# Nanobody replacements against the ArsD repressor

The target was the arsenical resistance operon transcriptional repressor ArsD, from Bacillota.

Target sequence: MKKMYIYEGAMCCSTGVCGPSPDEELMRVSTLVDKLKKSGASIERYNLTNNTKEFVENKTVNSLLDEKGEDVLPVVIVDDEVVMTAKYPSNEEFYEMLFLDGDAIEETNNDGGSCCSGSGCCC

Starting nanobody, numbered sequentially along the chain: QVQLQESGGGLVQAGGSLRLSCAASGSSHALDNMGWYRQAPGKQREFVAISYEELRVVAGSVKGRFTISRDNAKNTVYLQMNSLEPEDTAVYYCNVVLDGVQYWGQGTQVTVSA

Every structure and binding outcome here was computed, not measured.

## Asn33 to Ser

When Asn33 to Ser went into the binder's CDR1, predicted affinity held about level. Asn33 had hydrogen-bonded to target Thr52, whereas the shorter serine only grazed Thr49 and Thr52. That bond apparently contributed little, and the starting sequence remained the working design.

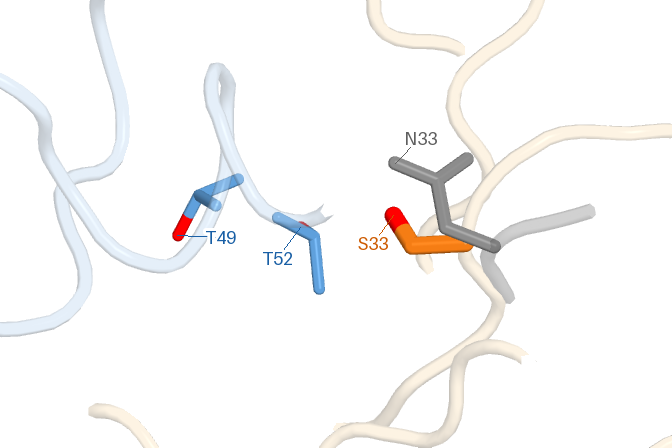
Asn33 to Ser near target Thr49 and Thr52, with the old side chain gray, the new one orange and the target's residues blue. Each close-up shows one of several predicted models, with close polar atoms joined by dashes; the text counts only contacts that most of the models share.

## Tyr52 to Gly

As a result of Tyr52 to Gly in CDR2, predicted affinity was lost. The tyrosine had lain against the target's helical residues Thr52, Lys53 and Val56, while glycine hardly reached Thr52. New contacts from binder Gln44 and Leu55 evidently could not make up for the missing ring, so Tyr52 stayed.

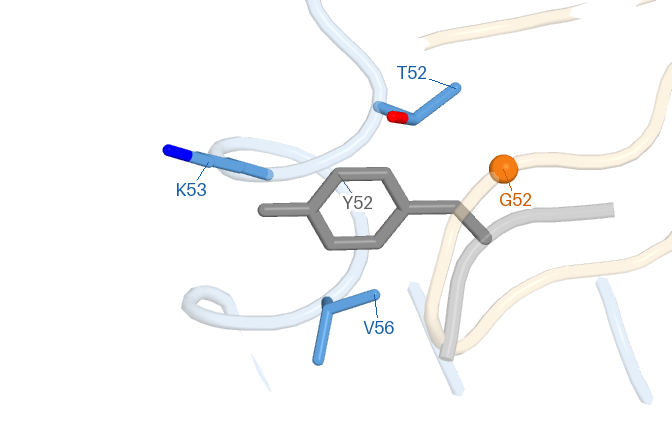
Tyr52 to Gly beside target Thr52, Lys53 and Val56.

## Tyr52 to Leu

Tyr52 to Leu seemed to hurt modelled binding and was dropped. Leucine kept target Thr52 but lost Lys53 and Val56, and binder Leu55 also came off Val56. Hydrophobicity alone did not appear sufficient here.

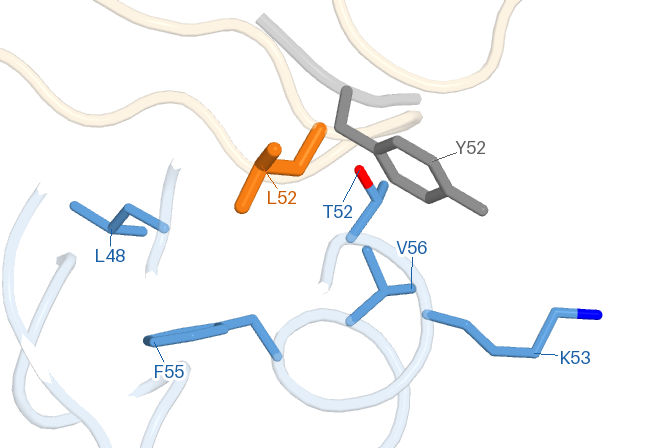
Tyr52 to Leu among target Leu48, Thr52, Lys53, Phe55 and Val56.

## Tyr52 to Ser, Ala59 to Phe, Asn95 to Ser

With Tyr52 to Ser, Ala59 to Phe and Asn95 to Ser, the complex was expected to be far less stable. The mutant could not be placed reliably on the target and was discarded. Binder Ala59 and Asn95 had only brushed target Glu70 and Thr49, respectively, so losing the tyrosine was a plausible cause, though not an isolated one.

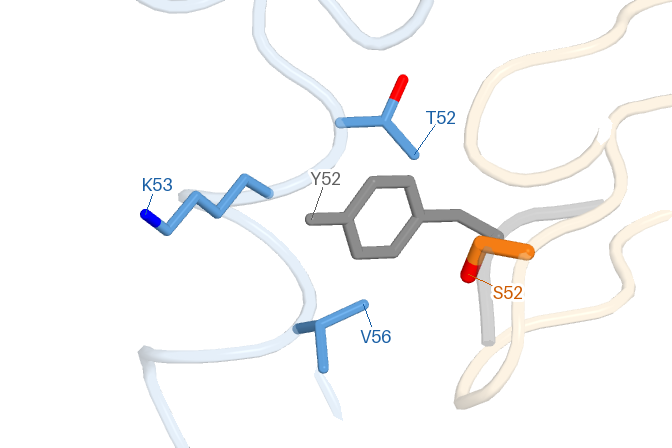
Tyr52 to Ser, laid onto the earlier design's pose, with target Thr52, Lys53 and Val56.

## Val57 to Leu, Gly100 to Phe

Carrying Val57 to Leu and Gly100 to Phe, the modelled complex appeared more stable than the working design. In CDR2, the longer leucine retained valine's contacts with target Leu48, Leu65 and Glu70 and added Gly69. In CDR3, phenylalanine skimmed target Asn50 and Asn51, where glycine had made no lasting contact. Either replacement could have helped, and both were carried forward.

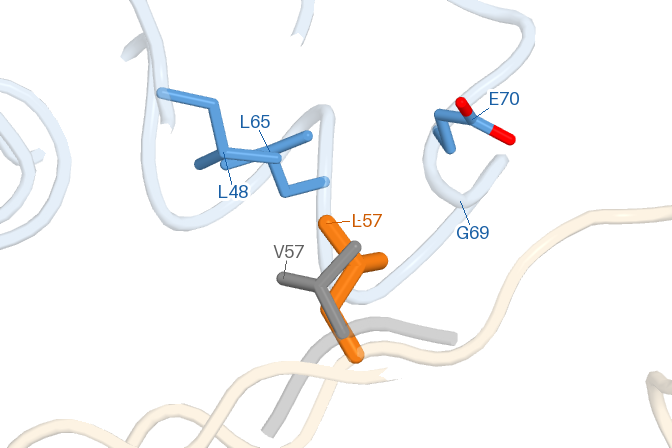
Val57 to Leu with target Leu48, Leu65, Gly69 and Glu70.

## Asn33 to Glu, Tyr52 to Gly, Leu57 to Asn

Introducing Asn33 to Glu, Tyr52 to Gly and Leu57 to Asn sharply lowered predicted binding, leaving no dependable pose. The glycine had already been unfavorable alone. Putting a polar amide against target Leu48 and Leu65, and a charge where binder Asn33 had bonded to target Thr49 and Thr52, may have compounded that. None was kept.

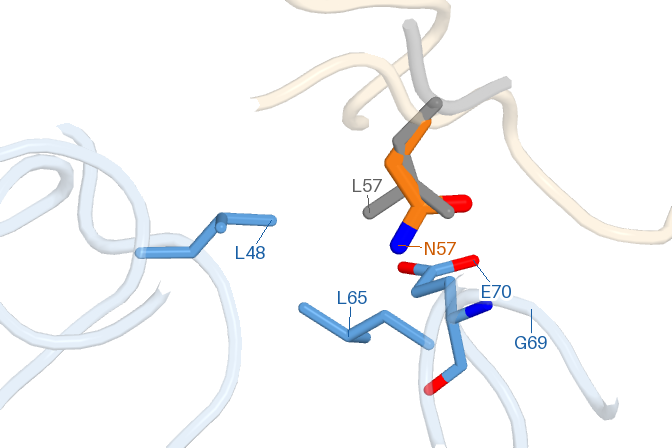
Leu57 to Asn, laid onto the earlier design's pose, with target Leu48, Leu65, Gly69 and Glu70.

## Tyr52 to Trp, Val97 to Leu

When Tyr52 to Trp and Val97 to Leu went in, predicted affinity fell steeply. No convincing complex emerged, and the mutant was dropped. Both replacements enlarged side chains that already rested on the target, Tyr52 on the helix and CDR3's Val97 on target Thr49. Crowding at either site was possible but unproven.

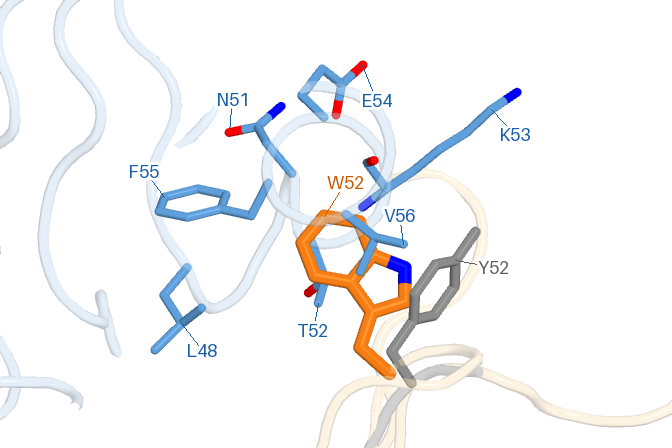
Tyr52 to Trp, laid onto the earlier design's pose, near target Thr52, Lys53 and Val56.

## Tyr52 to Gln

Tyr52 to Gln cost predicted affinity and was not kept. Glutamine still covered target Thr52, Lys53 and Val56 and even hydrogen-bonded to the Lys53 backbone, while binder Gln44 reached target Gly19. The contacts alone did not explain the loss. Perhaps a flexible amide fitted this surface less well than tyrosine's flat ring.

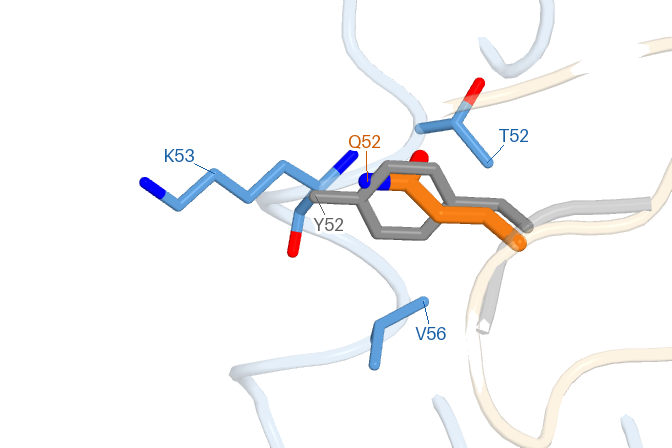
Tyr52 to Gln with target Thr52, Lys53 and Val56.

## Leu55 to Trp

Leu55 to Trp in CDR2 seemed to help modelled binding. Leucine had touched only target Val56, but tryptophan spread across Leu48, Thr52, Val56, Asn62 and Leu65 and hydrogen-bonded to Asn62. A broad ring with an NH donor probably suited this largely hydrophobic patch with a polar edge.

Binder Gln102 also settled against target Asn50. Binder Leu57 gave up target Gly69 and Glu70, and binder Asn33 lost its bond to the target's Thr49 backbone, apparently affordable losses. Trp55 joined the working design.

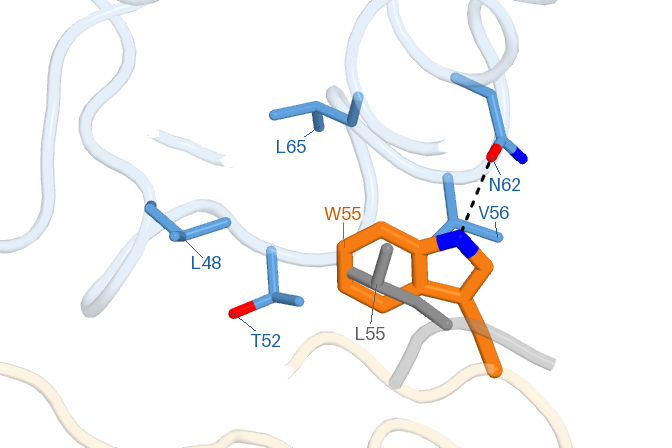
Leu55 to Trp with target Leu48, Thr52, Val56, Asn62 and Leu65.

## Gln102 to Glu

With Gln102 to Glu in CDR3, the complex was expected to be less stable. Glutamine had hydrogen-bonded to the target's Met11 backbone and Asn50 while lying against Cys13, Thr49 and Asn50. Glutamate held only Asn50, plausibly because it had the same shape but lacked the amide's hydrogen-bond donor. Binder Asn33 and Tyr37 gained contacts with target Thr49, but not enough to compensate, and Gln102 stayed.

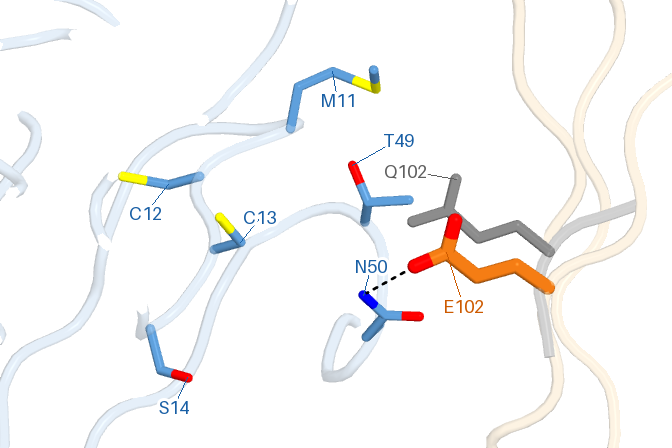
Gln102 to Glu near target Met11, Cys13, Thr49 and Asn50.

## Asn33 to Phe, Trp55 to Thr, Val97 to Asn

Carrying Asn33 to Phe, Trp55 to Thr and Val97 to Asn, the modelled complex appeared far less stable than the working design. It had no trustworthy pose and was rejected. Threonine was presumably too small to cover tryptophan's patch, although added bulk near target Thr52 or added polarity against target Thr49 could also have mattered.

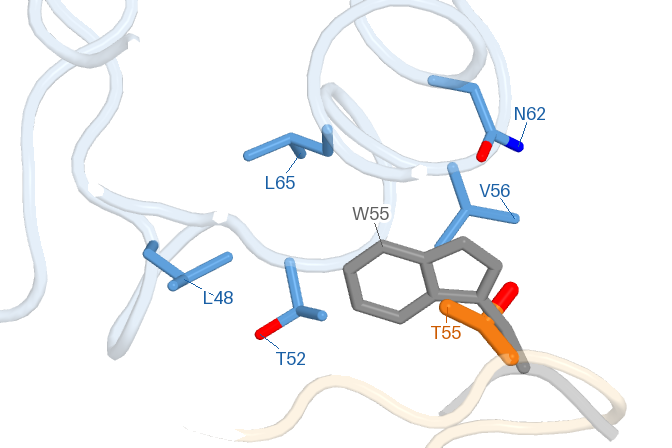
Trp55 to Thr, laid onto the earlier design's pose, with target Leu48, Thr52, Val56, Asn62 and Leu65.

## Asn33 to Pro, Leu57 to Val

Introducing Asn33 to Pro and Leu57 to Val lowered predicted binding. Proline rested on target Thr52 without the hydrogen bond, while valine lost target Leu48 and scarcely met Leu65. Binder Trp55 did pick up target Phe55. Thinner hydrophobic contact or proline's constraint on CDR1 could have been responsible, and neither replacement was kept.

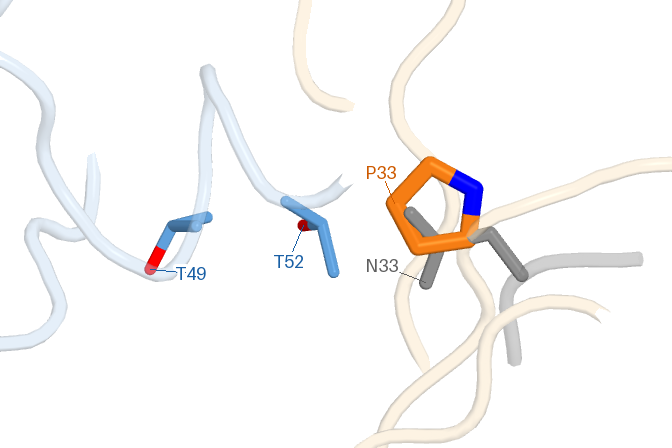
Asn33 to Pro beside target Thr49 and Thr52.

## Ala59 to His, Gln102 to Tyr

When Ala59 to His and Gln102 to Tyr went in, predicted affinity dropped heavily. Yet histidine sat more fully on target Glu70, and tyrosine covered target Met11 through Ser14, Thr49 and Asn50, bonding to Asn50 and the Met11 and Cys13 backbones. Binder Lys63 and Phe100 gained contacts too.

Hydrogen bonds from binder Asn33 to target Thr52 and from the binder's Gly60 backbone to target Glu70 disappeared, but that hardly explained so large a fall. The mutant was discarded despite its broader interface.

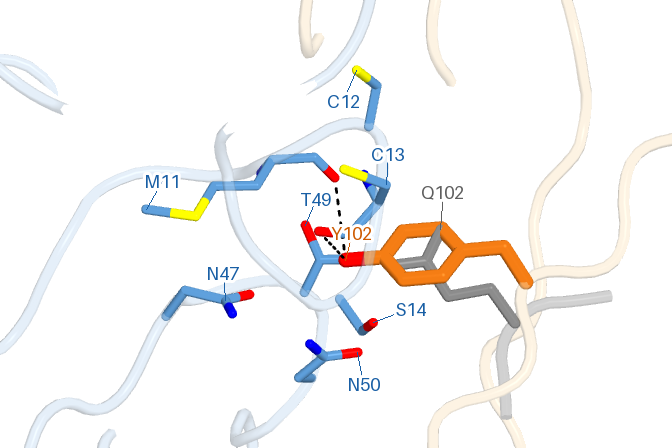
Gln102 to Tyr with target Met11 through Ser14, Thr49 and Asn50.

## Leu57 to Met, Ala59 to Gly, Gln102 to Lys

As a result of Leu57 to Met, Ala59 to Gly and Gln102 to Lys, predicted affinity declined. Methionine kept target Leu48 and Leu65 and reached Glu70, which glycine, like alanine, only grazed. Lysine bonded to target Thr49 and Asn50 but lost Met11 and Cys13. That loss may have outweighed new contacts from binder Asn33 and Ile50 to target Thr49. The working design stood.

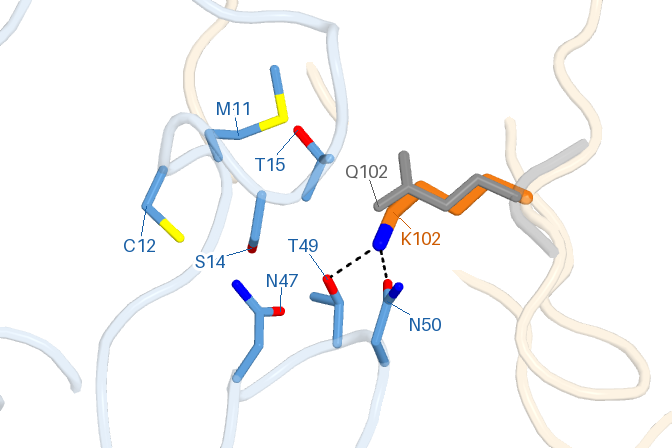
Gln102 to Lys near target Met11, Cys12, Thr49 and Asn50.

## Tyr52 to Phe, Asn95 to Asp, Phe100 to Leu

Together, Tyr52 to Phe, Asn95 to Asp and Phe100 to Leu seemed to hurt modelled binding and were dropped. Phenylalanine preserved tyrosine's contacts, while aspartate lost a faint one with target Thr49. Leucine moved against target Asn50, and binder Gln102 lost its hold there. The CDR3 changes were therefore suspects, so the result did not establish a need for the tyrosine hydroxyl.

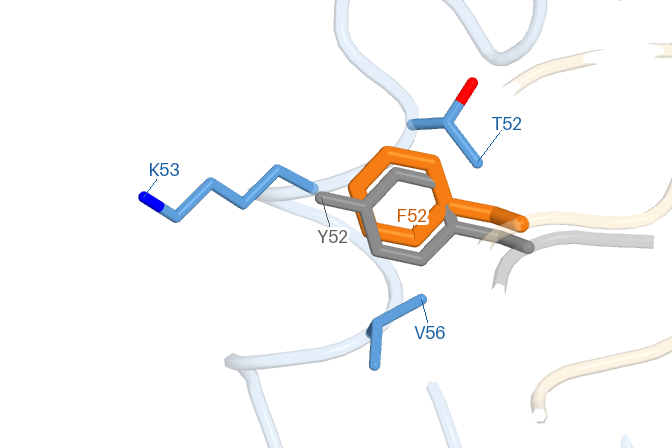
Tyr52 to Phe with target Thr52, Lys53 and Val56.

## Val58 to Asp, Gln102 to His

With Val58 to Asp and Gln102 to His, the complex was expected to be less stable. Histidine kept the bond to target Asn50 but no longer lay against it, and its backbone bond shifted from target Met11 to Cys12. Aspartate, like valine, only brushed target Glu70, but brought like charges close. Either could have cost something, and both were left behind.

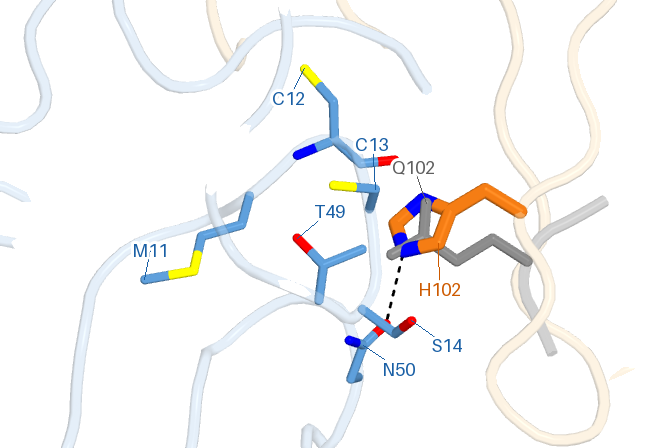
Gln102 to His with target Met11, Cys12, Cys13, Thr49 and Asn50.

## Ser28 to Ile, Asn33 to Ser, Glu53 to Asp

Carrying Ser28 to Ile, Asn33 to Ser and Glu53 to Asp, the modelled complex appeared more stable and became the working design. Serine rested against target Thr52 in place of asparagine's hydrogen bond, though it had been neutral alone in the starting sequence. Binder positions 28 (CDR1) and 53 (CDR2) had no persistent target contact before or after, so the contacts left the gain unexplained.

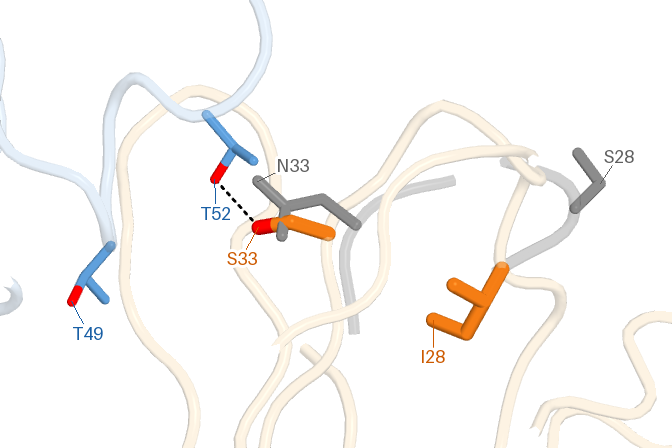
Asn33 to Ser and Ser28 to Ile, with target Thr49 and Thr52.

## Tyr52 to Leu, Trp55 to Tyr, Phe100 to Ile

Introducing Tyr52 to Leu, Trp55 to Tyr and Phe100 to Ile greatly lowered predicted binding. Leucine lost target Val56, which was all the new tyrosine retained of tryptophan's patch. Isoleucine lacked the backbone bond that Phe100 now made to target Asn50, and binder Gln102 came off target Cys13. Both loops probably contributed, and the mutant was rejected.

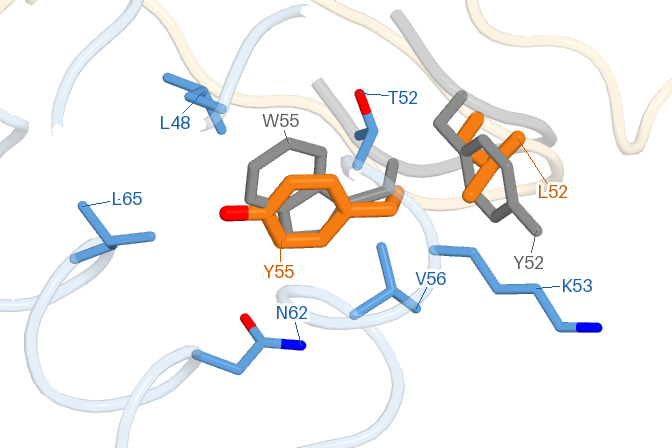
Trp55 to Tyr and Tyr52 to Leu with target Leu48, Thr52, Lys53, Val56, Asn62 and Leu65.

## The final design

The best design combined Ser28 to Ile, Asn33 to Ser, Glu53 to Asp, Leu55 to Trp, Val57 to Leu and Gly100 to Phe. It was predicted to bind far better than the start, with a confidently modelled interface.

Final sequence: QVQLQESGGGLVQAGGSLRLSCAASGSIHALDSMGWYRQAPGKQREFVAISYDEWRLVAGSVKGRFTISRDNAKNTVYLQMNSLEPEDTAVYYCNVVLDFVQYWGQGTQVTVSA

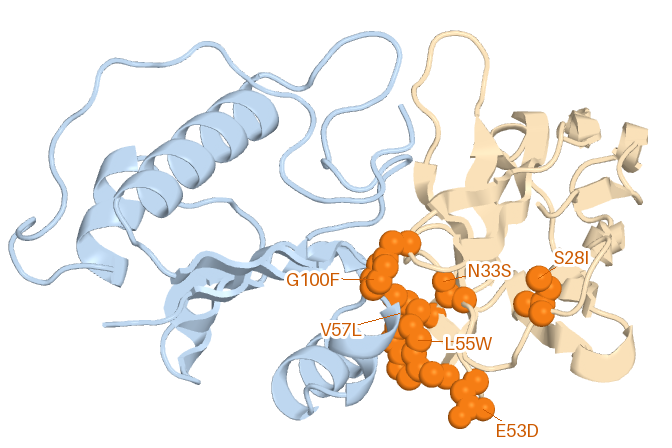
The whole final complex, with the target pale blue, the binder pale orange and side chains that differ from the start as orange spheres.

## What the predictions favored

The predictions favored a hydrophobic, aromatic CDR2: Tyr52 along target Thr52, Lys53 and Val56, Leu57 against target Leu48 and Leu65, and Trp55 bridging those surfaces while bonding to target Asn62. Trp55 was the only gain traced to a single replacement.

In CDR3, they favored a neutral amide, Gln102, linking the target's Met11 backbone to Asn50. Val97 sat on target Thr49 and Phe100 beside target Asn50, though neither was varied alone. In CDR1, a small polar residue sufficed at position 33. Framework residues Tyr37, Phe47 and Trp104 supplied further contacts but were never tested.

The clearest things to avoid were small or nonaromatic side chains at binder position 52 and an acid at 102. Mutants that shrank Trp55, enlarged Val97 or made it polar, or put a ring or lysine at 102 also fared worse, always alongside other replacements. Extra contacts alone did not ensure better predicted binding.